# Substitutions in a minibinder against thioredoxin

The binder covers a surface of thioredoxin where two helices lie beside the edge of a β-sheet. One helix exposes several acidic side chains, the other is rich in alanine, and hydrophobic residues line the space between them. A loop and the adjoining strand offer backbone groups for hydrogen bonding.

Target sequence: MTTVNLTHDTFESTVTDNPLVLVDFWASYCRPCQAFAPIYERSARTHPDVVHAKVDTQAERELAAAAGIRSIPTILAFRDGVLVYSQAGALPPAVLENLIDQMKSLDMDTVRAKIAARRAATAR

Starting binder: DPELAALLAALDFIFESPGDEEAKARFRAYFERRGESPERTERALRLAEKNAGNPVALRFMRRFFSQ

Structure prediction before any mutation:
Amino acid sequence: MTTVNLTHDTFESTVTDNPLVLVDFWASYCRPCQAFAPIYERSARTHPDVVHAKVDTQAERELAAAAGIRSIPTILAFRDGVLVYSQAGALPPAVLENLIDQMKSLDMDTVRAKIAARRAATAR
Amino acid sequence: DPELAALLAALDFIFESPGDEEAKARFRAYFERRGESPERTERALRLAEKNAGNPVALRFMRRFFSQ
């Protein structure tokens, strides 16, 4: 599986319809993005069960602004539509592999229960 | 823009209390008035509910729907 370009119009469906989604916000002028690109592309080939999306921040200015992108690259991770990771900076291969392993190992019933419990305690 | 302000307030309530049917109704009404499909509307609502309690996700969604 190769990386996929993501736009404002395809963002919602991509993160809701796929259980495991990574999003790389990048630009062609960005040297750290250039260095990260082959790492990300190799990861996409290694992990066909994870959507490796890319957002060109020059083409998708509104989506980048919405995501609060202040520096590139920035990596977001979604599990079952839940934003579970957000960090600026290129990831070394071992760190990206570890992130994917963590995404796959999340117990989403427990994550949802913790969110529900936190909200109930706050509402009181 | 008062309609956008109402949407963002509804989104805030959904993030704090995702079972709030009044907030969900206000959220749906905004998209309906804009002519959005029910499918898109429910997808957006599901995303909001799934991310409730996450301030990073809330900020993202507030900005995303403001466009």

The 67-residue binder meets this surface mainly through its third and fourth helices. All structures and effects described here are computational predictions, and real binding may differ. Every substitution is in the binder, and each mutant is built on and compared with the best design so far.

## 1. Alanine 44 to tyrosine and valine 56 to glutamate

This pair is expected to enhance affinity. On helix 3, Tyr44 rests against target Glu12, which alanine hardly reaches. On helix 4, Glu56 keeps valine's contact with target Leu83 and adds a hydrogen bond to target Ser86. The salt bridge to target Glu12 also passes from binder Arg40 to Arg43. Either substitution could account for the gain, and both are carried forward.

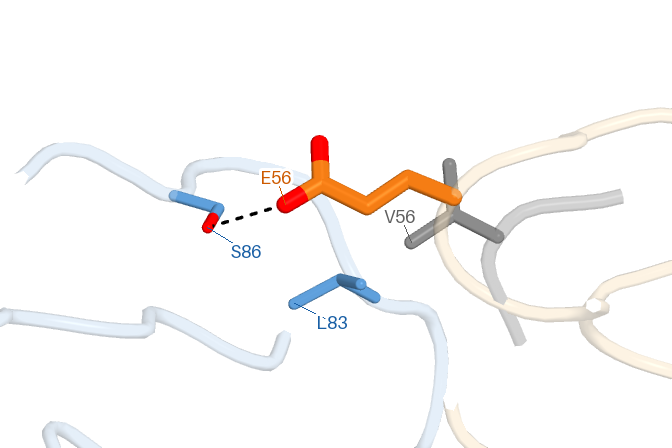
Valine 56 to glutamate, with the old side chain in gray, the new one in orange and target Leu83 and Ser86 in blue. Here and below, any dashes link polar atoms that lie close in one sampled model; the discussion ignores those that don't recur across predictions.

## 2. Glutamate 56 to threonine

The change is predicted to be neutral. Threonine still lies against target Leu83 but loses the hydrogen bond to Ser86, which suggests that this bond contributes little. Glu56 stays.

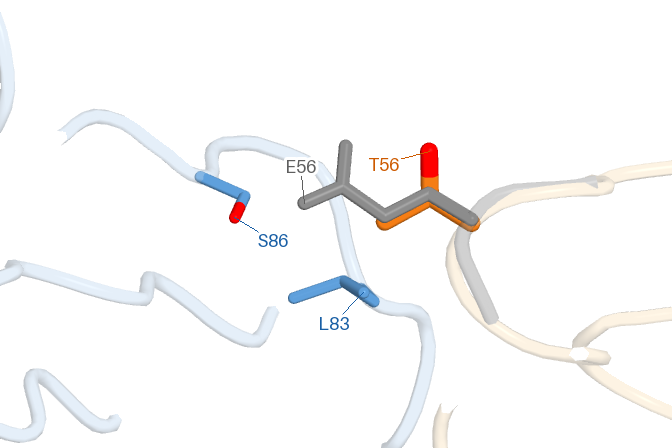
Glutamate 56 to threonine beside target Leu83 and Ser86.

## 3. Arginine 43 to lysine and alanine 52 to tyrosine

Together these are predicted to be severely damaging. Binder Arg43 forms salt bridges with target Glu12 and Asp17 and a hydrogen bond with Thr16, while Ala52, in a binder loop, has no consistent partner. The mutant cannot be placed reliably on the target. Lysine may fail to span arginine's several partners, or tyrosine may crowd the loop.

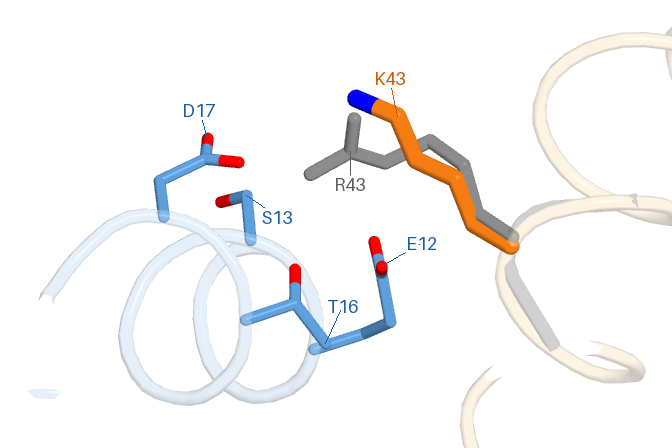
Arginine 43 to lysine, overlaid on the earlier design's pose, with target Glu12, Ser13, Thr16 and Asp17.

## 4. Leucine 7 to isoleucine

Isoleucine here is expected to reduce affinity. Neither side chain makes lasting contact with the target from this helix 1 position, so the interface offers no explanation. A β-branched residue may suit the binder's own helix less well.

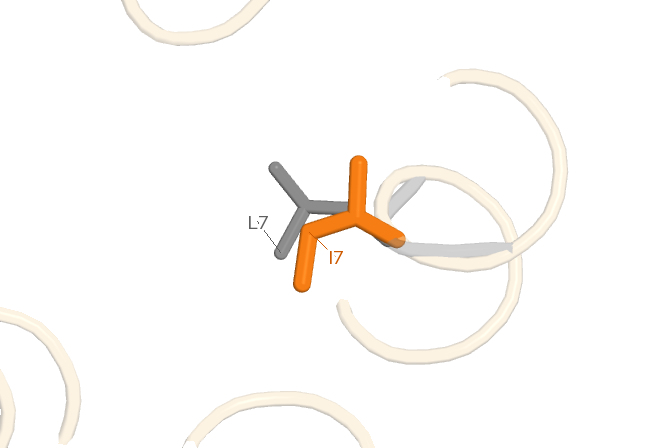
Leucine 7 to isoleucine, with the old binder overlaid on the new pose and no target residue near enough to draw.

## 5. Lysine 50 to valine

This substitution is predicted to strengthen binding greatly. Lys50, on helix 3, hydrogen-bonds to the backbone of target Asp80, whereas valine sits against target Gly81 and Val82. A compact nonpolar contact probably suits this spot better than an exposed bond from a flexible lysine. Binder Arg40 also gains salt bridges to target Asp9 and Glu12. Val50 is kept.

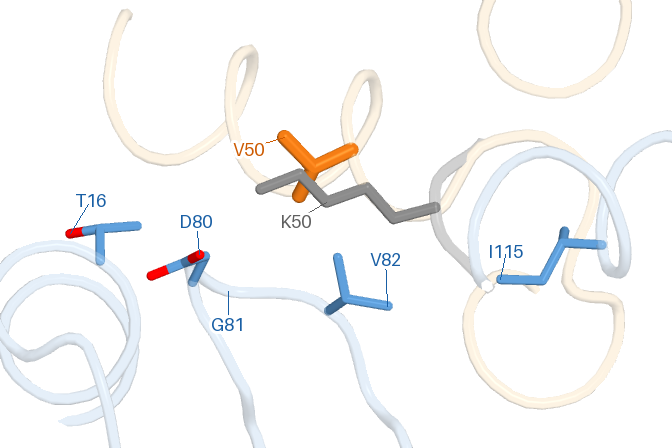
Lysine 50 to valine near target Asp80, Gly81 and Val82.

## 6. Leucine 47 to valine

The mutant is expected to have sharply reduced affinity. From helix 3, Leu47 reaches target Glu12, Val15, Thr16 and Gly81, linking the acidic helix to the loop. Valine only grazes Thr16 and appears unable to fill that space.

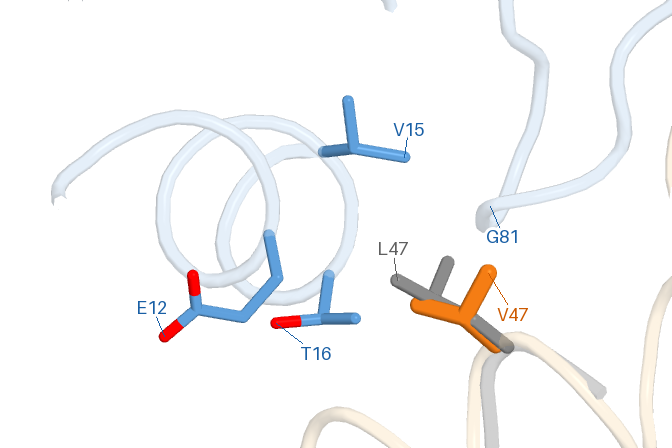
Leucine 47 to valine with target Glu12, Val15, Thr16 and Gly81.

## 7. Valine 50 to methionine and asparagine 51 to tyrosine

The combination is predicted to be highly deleterious, and no dependable model of the complex emerges. Binder Asn51 hydrogen-bonds to the backbone of target Gly81 and Leu83, an arrangement tyrosine is unlikely to reproduce. Methionine may also be too long for the space Val50 occupies, so neither change can be blamed alone.

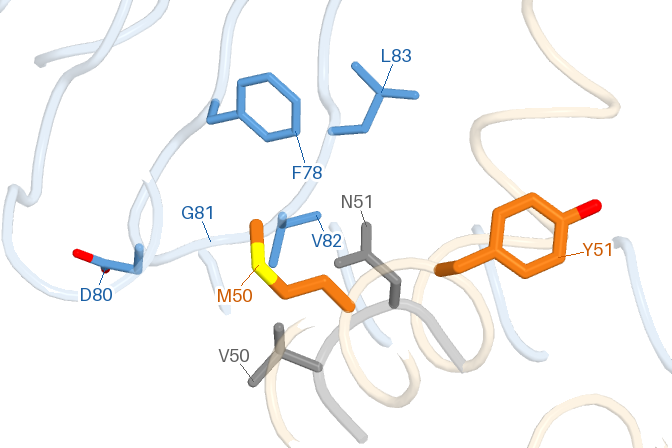
Valine 50 to methionine and asparagine 51 to tyrosine, overlaid on the earlier design's pose, near target Gly81, Val82 and Leu83.

## 8. Arginine 40 to tyrosine

Tyrosine is predicted to weaken binding drastically. Arg40, on helix 3, pairs with target Asp9 and Glu12 and hydrogen-bonds to the Asp9 backbone. The mutant's placement is uncertain, plausibly because a stiff, uncharged ring forfeits the salt bridges and is hard to accommodate.

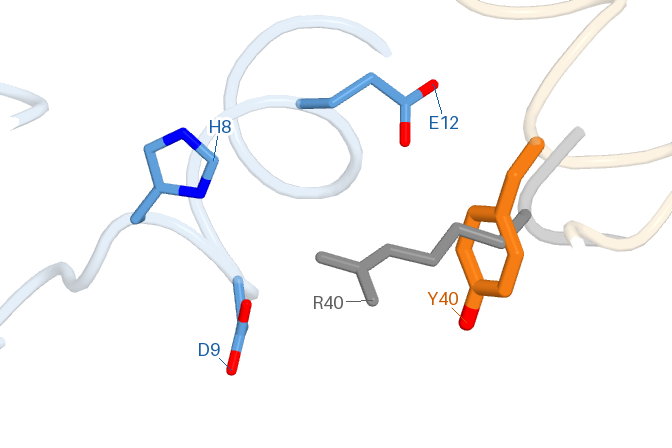
Arginine 40 to tyrosine beside target His8, Asp9 and Glu12.

## 9. Phenylalanine 60 to tryptophan

This exchange is predicted to be very damaging. Phe60, on helix 4, nestles among target Phe11, Leu63, Ala66, Ala67 and Leu76. With tryptophan the binder has no well-defined position, suggesting that the larger ring does not fit this hydrophobic pocket.

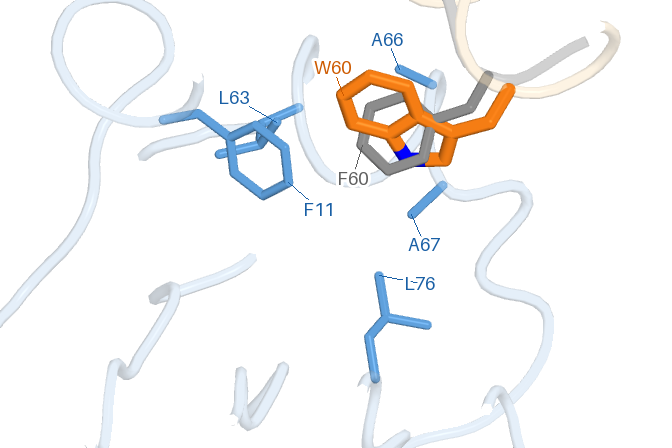
Phenylalanine 60 to tryptophan with target Phe11, Leu63, Ala66, Ala67 and Leu76.

## 10. Phenylalanine 13 to arginine and arginine 59 to alanine

The two together are predicted to be beneficial. Binder position 13, on helix 1, has no stable target contact in either form, and position 59, on helix 4, only brushes target Ala66. Binder Ala52 gains a contact with target Arg119, but the substituted residues' own contacts do not explain the improvement. Both substitutions join the best design so far.

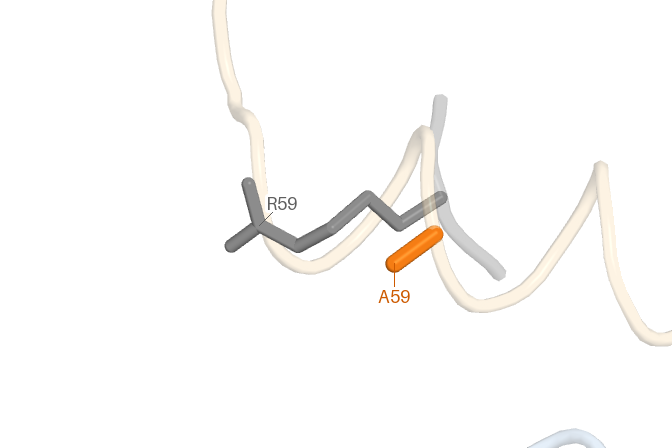
Arginine 59 to alanine, with no target residue close enough to show.

## 11. Asparagine 51 to serine and phenylalanine 64 to arginine

Much weaker binding is predicted for this mutant. Ser51 loses asparagine's hydrogen bonds to the backbone of target Gly81 and Leu83. On helix 4, Arg64 retains phenylalanine's contacts with target Leu63 and Ala66, bonds to the His8 backbone and pairs with Glu12. However, binder Arg40 loses its own bridge to that glutamate, so the new pairing may merely displace an old one. The effects of the two substitutions cannot be separated.

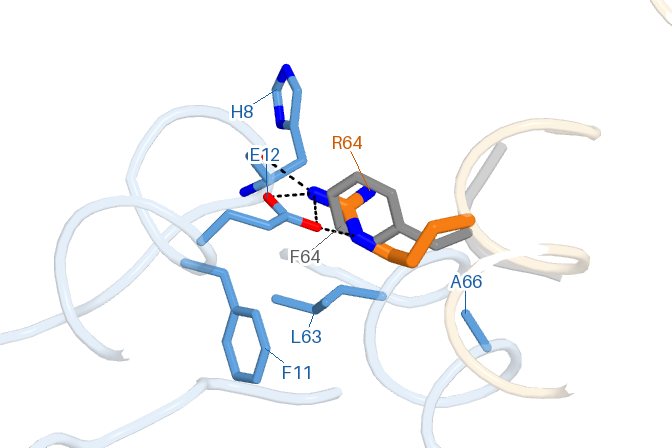
Phenylalanine 64 to arginine among target His8, Phe11, Glu12, Leu63 and Ala66.

## 12. Leucine 47 to serine and alanine 59 to lysine

These changes are expected to reduce affinity substantially. Serine gives up leucine's broad packing and only skims target Thr16, while Lys59, like alanine, scarcely meets target Ala66. Given the valine result at position 47, losing leucine is the likelier cause, though lysine may contribute.

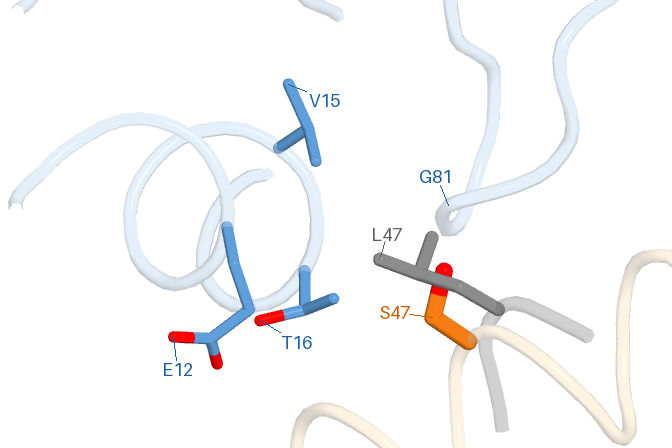
Leucine 47 to serine with target Glu12, Val15, Thr16 and Gly81.

## 13. Phenylalanine 60 to histidine

Histidine is predicted to be strongly deleterious, and the bound arrangement becomes uncertain. Its smaller, polar ring is probably a poor match for target Phe11, Leu63, Ala66 and Ala67, which surround the phenylalanine and have no hydrogen-bonding side chains.

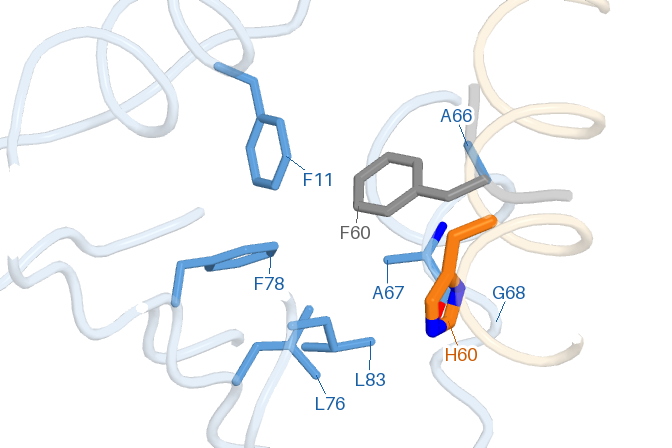
Phenylalanine 60 to histidine near target Phe11, Ala66, Ala67 and Leu76.

## 14. Arginine 40 to methionine and leucine 47 to isoleucine

The pair is predicted to weaken binding severely, leaving no reliable complex to inspect. Methionine cannot form arginine's salt bridges to target Asp9 and Glu12, and isoleucine's branching may fit poorly between target Val15, Thr16 and Gly81. Either or both could be responsible.

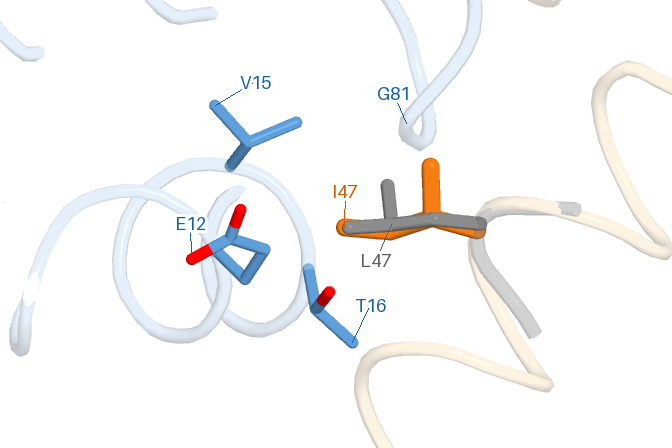
Leucine 47 to isoleucine with target Glu12, Val15, Thr16 and Gly81.

## 15. Phenylalanine 60 to methionine

Methionine is predicted to be tolerated, with affinity about unchanged. It keeps the contact with target Ala67 and trades Phe11, Leu63 and Ala66 for Leu76 and Leu83. The pocket thus seems to need a nonpolar side chain of suitable size, aromatic or not. The binder retains Phe60.

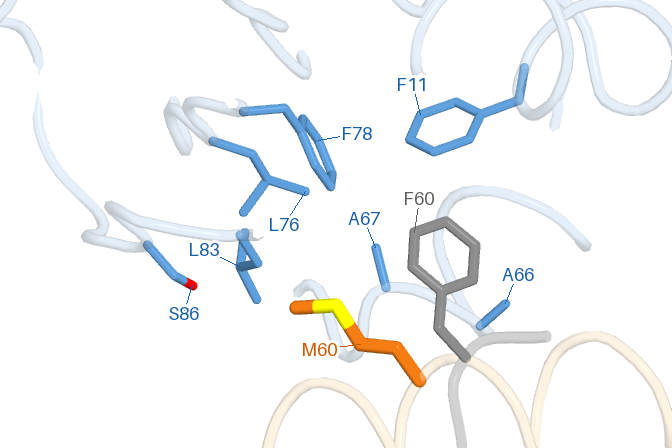
Phenylalanine 60 to methionine near target Phe11, Ala67, Leu76 and Leu83.

## 16. Arginine 63 to isoleucine

A large reduction in affinity is expected. Arg63, on helix 4, lies against target Ala66 and hydrogen-bonds to the backbone of Ala65 and Ala66. Isoleucine preserves only the packing, and binder Phe64 also loses contact with Ala66. Arginine probably helps anchor the binder at the end of this target helix, where backbone carbonyls are available.

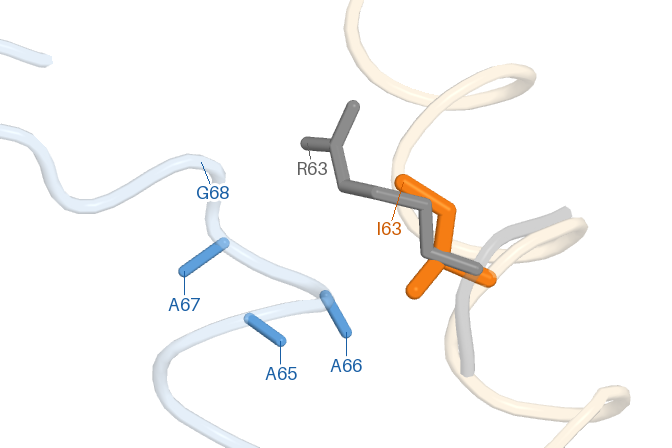
Arginine 63 to isoleucine beside target Ala65, Ala66, Ala67 and Gly68.

## 17. Arginine 40 to glycine

Glycine is predicted to be deleterious. The salt bridges to target Asp9 and Glu12 disappear, and binder Glu36 now sits near Glu12, where the like charges may repel. The penalty is smaller than with tyrosine, perhaps because glycine removes the charge without introducing a bulky ring.

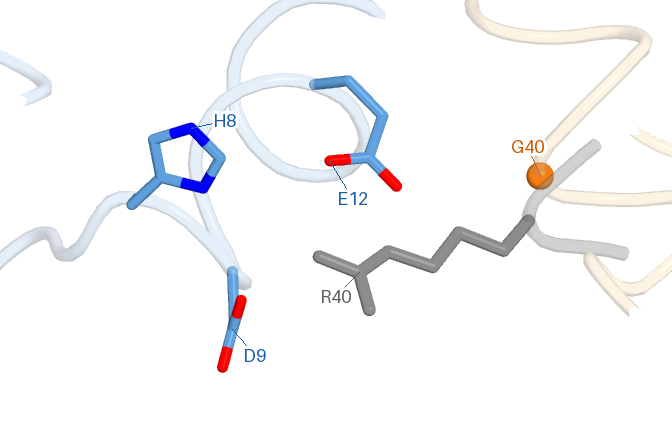
Arginine 40 to glycine beside target His8, Asp9 and Glu12.

## The best design overall

Mutant 10 ranks highest and is predicted to bind far more strongly than the start. It carries phenylalanine 13 to arginine, alanine 44 to tyrosine, lysine 50 to valine, valine 56 to glutamate and arginine 59 to alanine.

Final sequence: DPELAALLAALDRIFESPGDEEAKARFRAYFERRGESPERTERYLRLAEVNAGNPEALAFMRRFFSQ

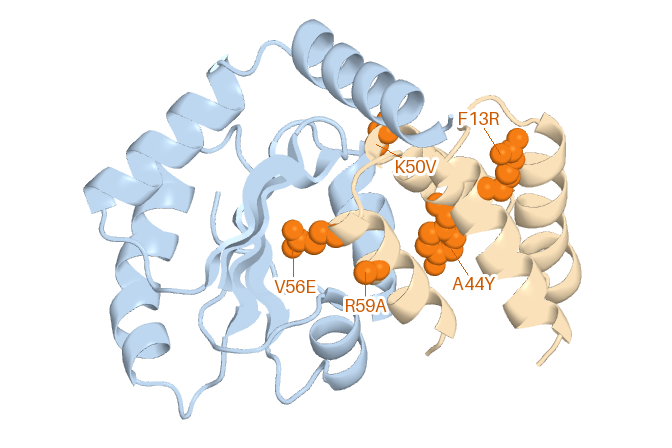
The final complex, with the target in pale blue, the binder in pale orange and side chains that differ from the start as orange spheres.

## What this target wants from a binder

The predictions favor a hydrophobic center: leucine at binder position 47 between the target's acidic helix and loop, a compact valine at 50 against target Gly81 and Val82, and phenylalanine or methionine at 60 in the pocket by target Ala67.

Around that center, they favor arginine at 40 for target Asp9 and Glu12, and at 63 for the backbone of target Ala65 and Ala66. Binder Arg43, Tyr44, Asn51 and Phe64 also appear worth keeping, although the evidence comes only from paired substitutions. Position 56 accepts glutamate or threonine.

The predictions argue against shortening Leu47, putting an oversized or polar ring at 60, replacing Arg40 or Arg63 with uncharged residues and, away from the interface, placing isoleucine at 7.